# Substitutions in a minibinder against ribosomal RNA large subunit methyltransferase H

Target sequence: MKCRLIATGERAPSWVAQGFAEYQKRLSHWMPLELVEIEPGLRGKGRDAQRATDDEGRRVLAALPKNAYVVALDVPGRPLSSEQLAQRMEHWRGQGRDLALLIGGPEGHSAEVLKSASESWSIGPLTLPHMLVRLIVAEQLYRAAAMLANHPYHRA

Starting binder sequence: SELEKELEKLKKEFEELEKIIPLPNFRKLIEILVKGFNEENDSIMKKYILRLMRNEIELIKEII

Co-folded model of the target and the binder:
């Protein structure tokens, strides 16, 4: 199973990109992780945030792999514990499809994106800085993978 | 500041763990996170960076 993390926001700070790459490397044999960055919609100067969010949503959907199992990571919502994430990852792997994890823009996902998702989960508190979200997701995916390998991990 | 004090505490804790066993892959990530802490001005960003460092240290302790 491959995972495509589709994240709204471009030009992440260098340290964020470097940190992401370290978690990506750690995941590579268990679940290859690809980052796809989505151009943010235009905001400010009288521009409607809803229109920006809808534009981002269309770009997100265009970036989906064929026949992907789609999971929207949304803030706000029910938080996902490391144990719950590990259980969901087992379920997702059992689908026999590539995984698409979606991170929306500052205002969250468009209605069109949420309608297309098979699941929606909260990844953390509402105050989480937007460009940091991709790094936190990668870290949480790695922690869940380590939990799933707990028994083989101790033998290694 | 309080956040800077916690950063130095976590750096020291990692250095003590390195005395027990070489940790080159963990050191690389710790250095990236320290760089991020020093580059960012937002206290919320700094708090999350420290959380990531703490999680890395806890993973090392589980291995040892």
């Amino acid at each position: 199973m491959k995972c495509r993390l589709i994240a709204t926001g471009e030009r992440a700070p260098s340290w964020v990109a470097q940190g992401f790459a370290e978690y990506q490397k750690r995941l590579s044999h268990w679940m290859p992780l690809e980052l796809v960055e989505i151009e943010p919609g235009l905001r400010g100067k009288g521009r409607d945030a809803q229109r920006a969010t809808d534009d981002e949503g269309r770009r997100v959907l265009a970036a989906l792999p064929k026949n992907a199992y789609v999971v929207a990571l949304d803030v706000p919502g029910r938080p996902l514990s490391s144990e719950q994430l590990a259980q969901r990852m087992e379920h997702w792997r059992g689908q026999g499809r590539d995984l698409a994890l979606l991170i929306g823009g500052p205002e969250g996902h468009s209605a069109e994106v949420l309608k297309s998702a098979s699941e929606s989960w909260s990844i953390g508190p509402l105050t989480l800085p937007h460009m940091l979200v991709r790094l936190i997701v990668a870290e949480q995916l790695y922690r869940a993978a380590a939990m799933l390998a707990n028994h083989p991990y101790h033998r290694a | 500041s309080e956040l800077e004090k916690e950063l130095e505490k976590l750096k020291k804790e990692f250095e003590e763990l390195e005395k027990i066993i070489p940790l080159p892959n963990f050191r690389k990530l710790i250095e990236i996170l320290v760089k991020g802490f020093n580059e960012e001005n937002d206290s919320i960003m700094k708090k999350y960076i420290l959380r990531l460092m703490r999680n890395e240290i806890e993973l090392i302790k589980e291995i040892i």

All structures and effects on binding described here were computed, not measured, and are best read as plausible estimates.

## The face of binder helices 2 and 3

The K28R/E40K mutant was predicted to bind far more loosely than the starting design. Arg28 kept the salt bridge to target Glu22 but lay near the like-charged target Lys25. Lys40 lost the hydrogen bond and packing that Glu40 had made with target Trp15, although binder Glu39 now met that ring. Either substitution could have been responsible.

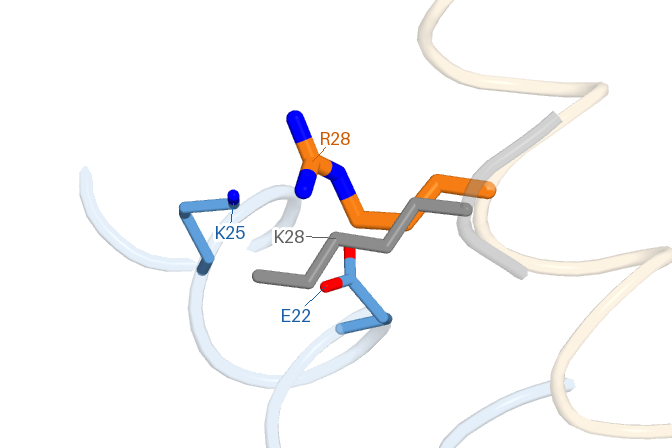
K28R beside target Glu22 and Lys25, with the old side chain gray, the new one orange and target residues blue. Throughout, dashed lines are the polar contacts of just the one model drawn; the discussion ignores those that don't recur across predictions.

Y48F, in helix 3, was detrimental to modelled binding. Phe48 retained the tyrosine's packing against target Leu128 and Leu132 and added Ile136, so the contacts did not explain the cost of removing the hydroxyl.

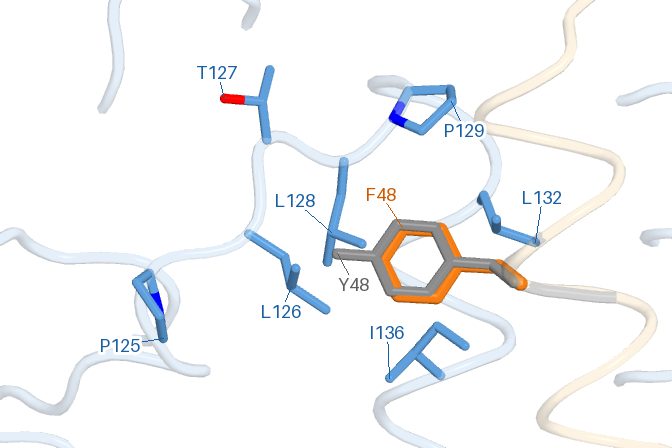
Y48F with target Leu128, Pro129, Leu132 and Ile136.

With I49V, the binder was expected to bind about as strongly as before. The smaller valine still reached target Trp15, which probably preserved the hydrophobic contact. Binder Asn55 gained a backbone hydrogen bond with target Arg143, but the starting design was retained.

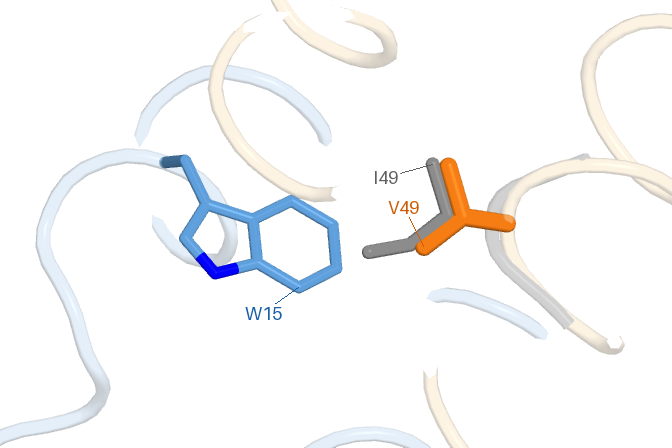
I49V with target Trp15.

When L59E was applied, predicted binding strengthened, and this mutant became the best design so far. Leu59, late in helix 3, had rested against target Tyr142, whereas Glu59 formed a salt bridge with target Arg143. Charge pairing plausibly suited this site better than a nonpolar contact. Binder Phe26 also came to lie against target Tyr153.

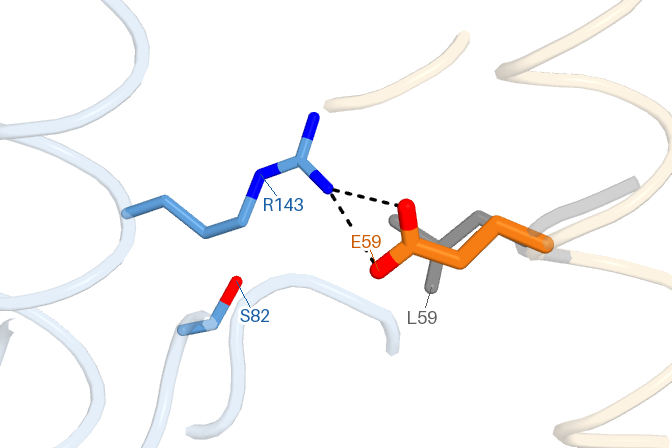
L59E with target Ser82 and Arg143, the old binder overlaid on the new pose.

## The surroundings of target Trp15 and Leu128

The L33W mutant, built on L59E, bound far worse in the prediction and was dropped. Leu33 in helix 2 had only grazed target Trp15, while the tryptophan contacted target Trp15, Gly19, Tyr23 and Leu135. Binder Glu56 also gained a hydrogen bond to target Tyr23. The added contacts did not account for the loss, though the bulky ring may have crowded the interface.

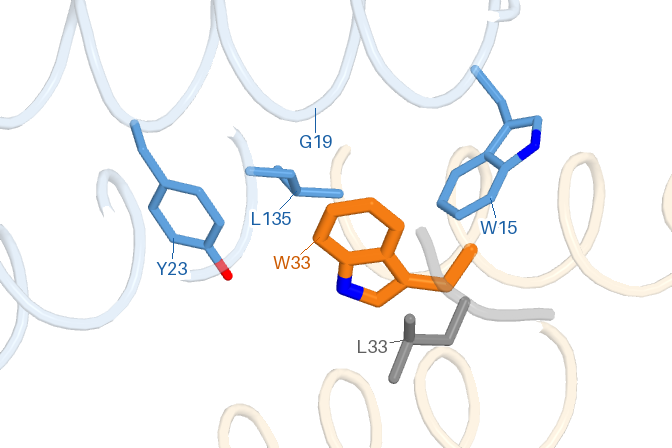
L33W with target Trp15, Gly19, Tyr23 and Leu135.

N55S was predicted to bind much like the best design so far and was not kept. Asn55 in helix 3 had hydrogen-bonded to target Glu139 at the start but had no stable partner after L59E, so there was probably little to lose. Ser55 just brushed target Leu126, and binder Phe26 left target Tyr153.

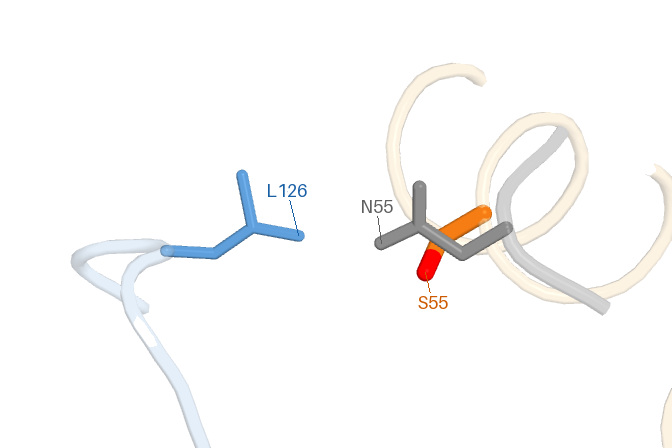
N55S with target Leu126.

K35E was neutral for computed binding and was set aside. Lysine and glutamate both made only glancing contact with target Gln18, suggesting that charge mattered little at this edge of helix 2.

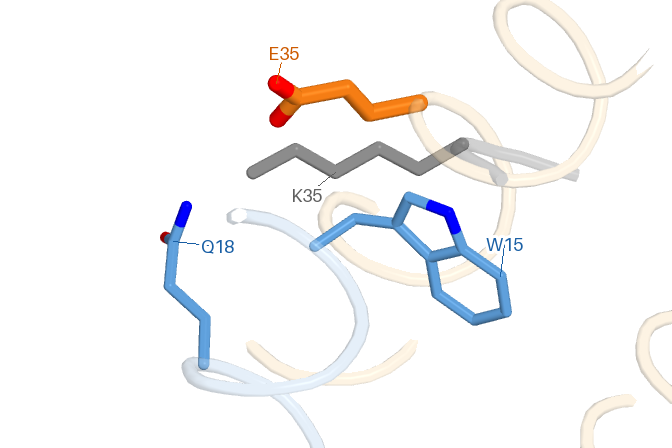
K35E with target Trp15 and Gln18.

With Y48D, expected binding stayed about as strong, and the substitution was not adopted. Asp48 exchanged the tyrosine's contacts with target Leu128 and Leu132 for one with Pro129, and the pose shifted. Binder Phe26 moved from target Tyr153 to Arg143, Lys28 approached the like-charged target Arg26, and Met45 left target Pro129. An aromatic ring therefore seemed dispensable at position 48.

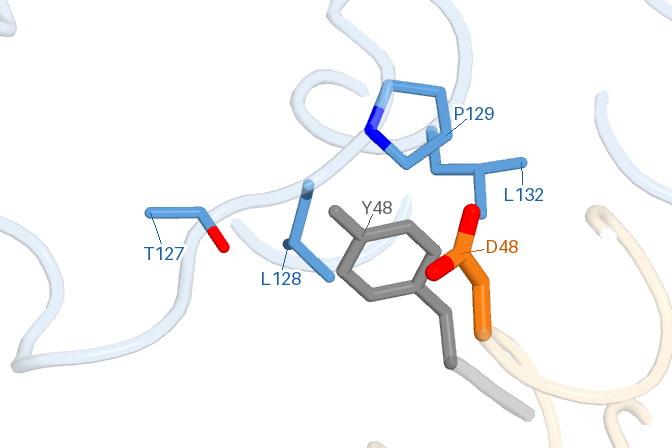
Y48D with target Leu128, Pro129 and Leu132.

When P24D and K35A were applied together, modelled binding persisted essentially unchanged, and neither was kept. Position 24, at the start of helix 2, had no lasting target contact as proline or aspartate, and Ala35 gave up only a faint touch on target Gln18. Both positions appeared peripheral, although the pose moved and binder Phe26 lost target Tyr153.

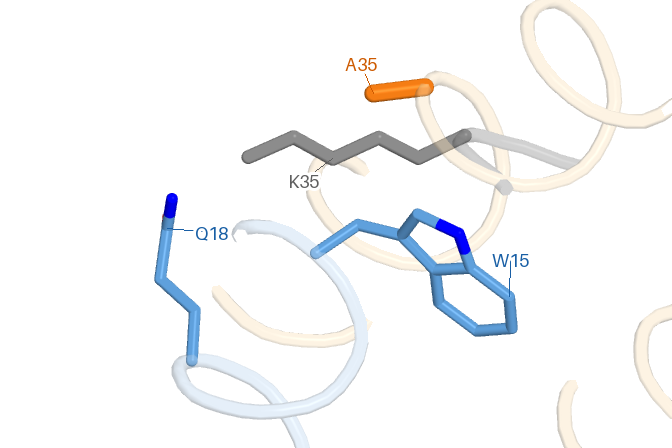
K35A with target Trp15 and Gln18.

## The later turns of binder helix 2

The I32L/E39K mutant was dropped, with far worse predicted binding. Ile32 had packed against target Trp15, but Leu32 met target Gln18 instead, and Lys39 lost the light contact of Glu39 with Trp15. Reduced coverage of that ring was a plausible cause, though the two substitutions were not separated.

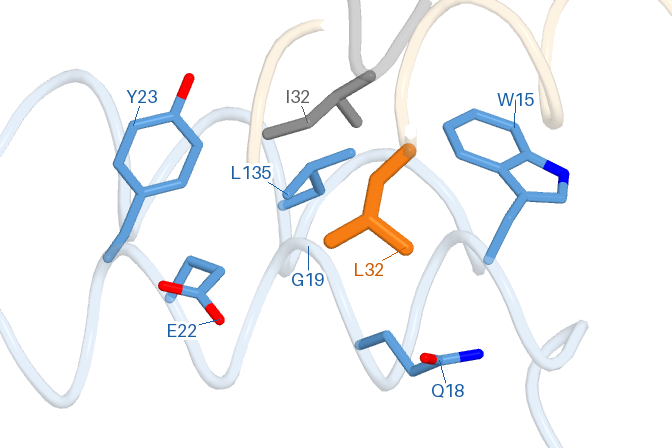
I32L with target Trp15, Gln18, Gly19 and Tyr23.

G36L was predicted to bind far more loosely, and the binder could not be placed reliably on the target. Gly36 had lain just within reach of target Trp15. Because glycine has no side chain, it probably left room for the ring that leucine did not.

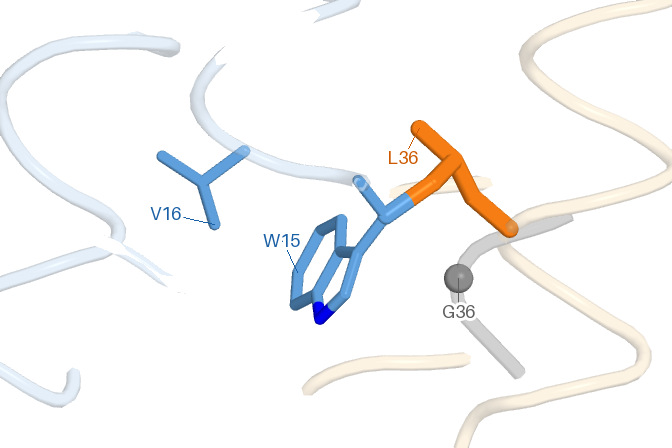
G36L with target Trp15 and Val16.

The pair I32F/E56G was highly detrimental to computed binding and likewise gave no dependable model of the complex. It replaced the isoleucine against target Trp15 with a larger ring and removed the salt bridge from Glu56 to target Arg143. Crowding, the lost charge pair or destabilization of helix 3 by glycine could each have contributed.

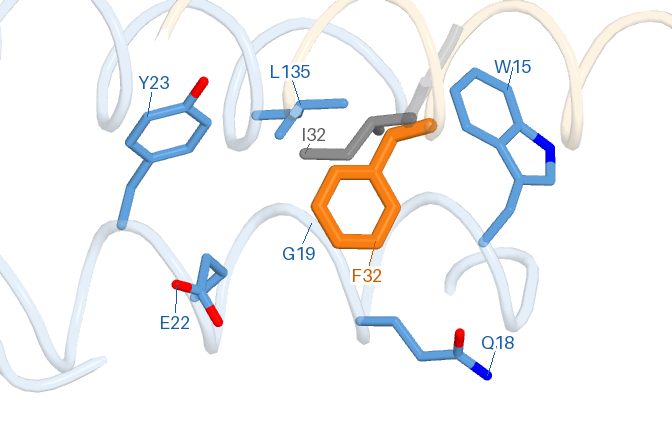
I32F with target Trp15, Gln18, Gly19 and Tyr23.

## The start of binder helix 2 and target Arg26

With P24L and N25I, the binder was expected to bind much less strongly. Position 24 remained without a stable contact. Asn25 had lain against target Tyr153, whereas Ile25 made a backbone hydrogen bond with target Arg26, and binder Phe26 also lost Tyr153. That last contact had disappeared harmlessly in earlier mutants, so it was unlikely to be the whole explanation.

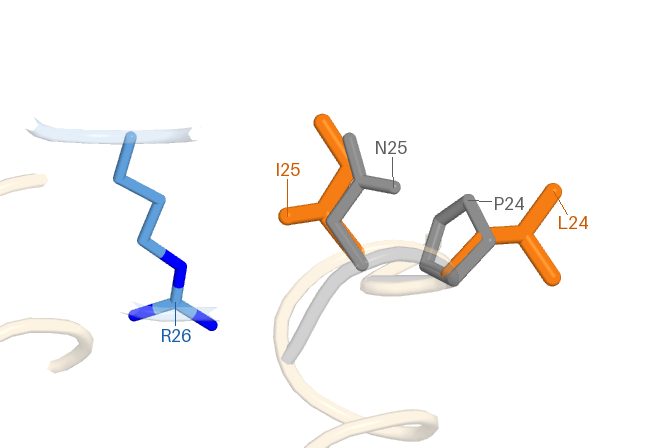
N25I and P24L with target Arg26, the old binder overlaid on the new pose.

When N25L and F26M were applied, predicted binding weakened sharply. Both original residues had contacted target Tyr153, but Leu25 only skimmed target Lys25 and Met26 only skimmed target Arg26. Binder Glu56 gained packing and a hydrogen bond with target Tyr23. A nonpolar residue 25 may have suited these charged neighbours poorly, although it was never tested alone.

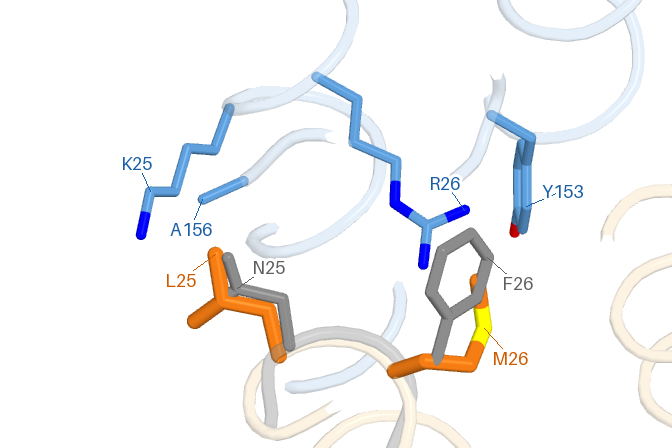
N25L and F26M with target Lys25, Arg26 and Tyr153, the old binder overlaid on the new pose.

The N25D/Y48H mutant bound better in the prediction and joined L59E in the best design so far. Asp25 kept the contact with target Tyr153, formed a salt bridge with target Arg26, and both hydrogen-bonded to and packed against target Tyr142. His48 traded target Leu128 and Leu132 for Pro129. A carboxylate was chemically well matched to the arginine and the tyrosine hydroxyl, but the gain could not be assigned to either substitution.

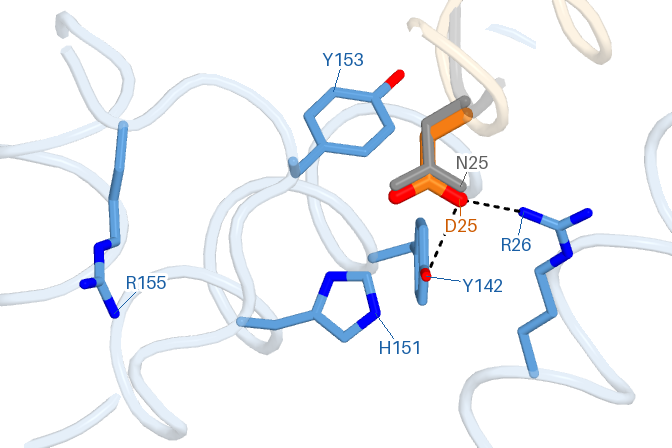
N25D with target Arg26, Tyr142 and Tyr153.

D25Q was predicted to bind about as tightly as this new design, and Asp25 was retained. Gln25 lost the salt bridge and both tyrosine contacts and simply lay against target Arg26. In the shifted pose, binder Lys28 paired with target Glu22 while nearing target Lys25, Leu29 moved from target Glu139 to Tyr23, and Ile32 left target Gly19 and Tyr23. The Asp25 salt bridge thus appeared inessential, perhaps because the rearrangement compensated.

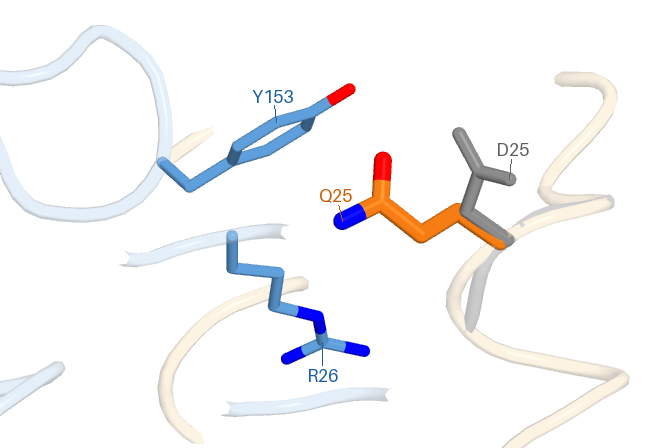
D25Q with target Arg26 and Tyr153, the old binder overlaid on the new pose.

L29E with E40D was detrimental to modelled binding and was not kept. Leu29 had contacted target Glu139, whereas Glu29 lay against target Tyr23. The shorter Asp40, in the loop, lost the hydrogen bond and packing with target Trp15. As the pose shifted, binder Asp25 exchanged its salt bridge and its contacts with target Tyr142 for a backbone hydrogen bond with target Arg26. Binder Lys28 paired with target Glu22, and Ile32 reached target Gln18. Either the new charge or the lost reach could have caused the decline.

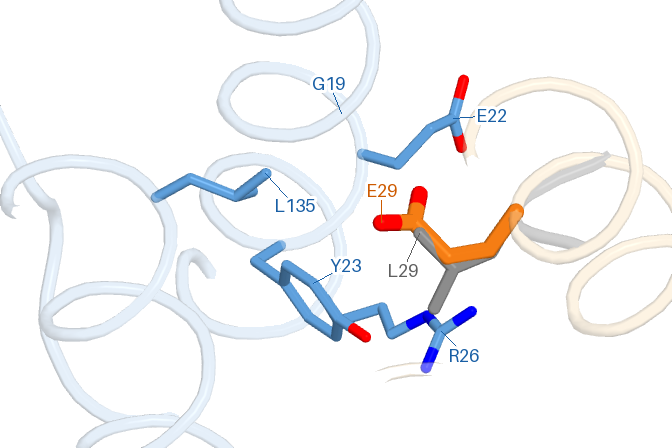
L29E with target Glu22, Tyr23 and Arg26, the old binder overlaid on the new pose.

## The interface as a whole

The best design overall carried N25D, Y48H and L59E. It was predicted to bind better than the starting design, with a confidently modelled interface.

Final binder sequence: SELEKELEKLKKEFEELEKIIPLPDFRKLIEILVKGFNEENDSIMKKHILRLMRNEIEEIKEII

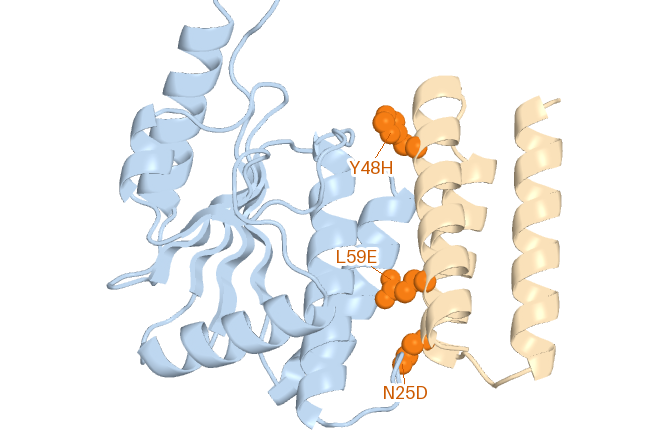
The final complex, with the target pale blue, the binder pale orange and side chains that differ from the start as orange spheres.

The predictions favored a close fit around target Trp15, provided by binder Ile32, Glu39, Glu40 and Ile49, with valine tolerated at 49. They disfavored added bulk at binder positions 33 and 36. Every mutant that replaced Ile32 or Glu40 also fared worse, although each carried a second substitution. Nonpolar binder Met45 and Leu52 covered target Leu128, Pro129, Leu132 and Ile136, but neither was varied. Nearby, position 48 accepted aspartate or, alongside N25D, histidine, while phenylalanine was unfavorable.

Near the target's arginines, the predictions favored acidic or polar side chains. Binder Glu56 and Glu59 both paired with target Arg143, and Glu59 gave the only gain traceable to a single substitution. At binder position 25, near target Arg26, aspartate and glutamine served about equally, whereas isoleucine and leucine appeared only in much poorer double mutants. Binder positions 35 and 55 tolerated the substitutions tried. Overall, the predictions favored keeping the fit around target Trp15 and adding complementary charge at target Arg143, while avoiding larger hydrophobic residues in the middle of binder helix 2.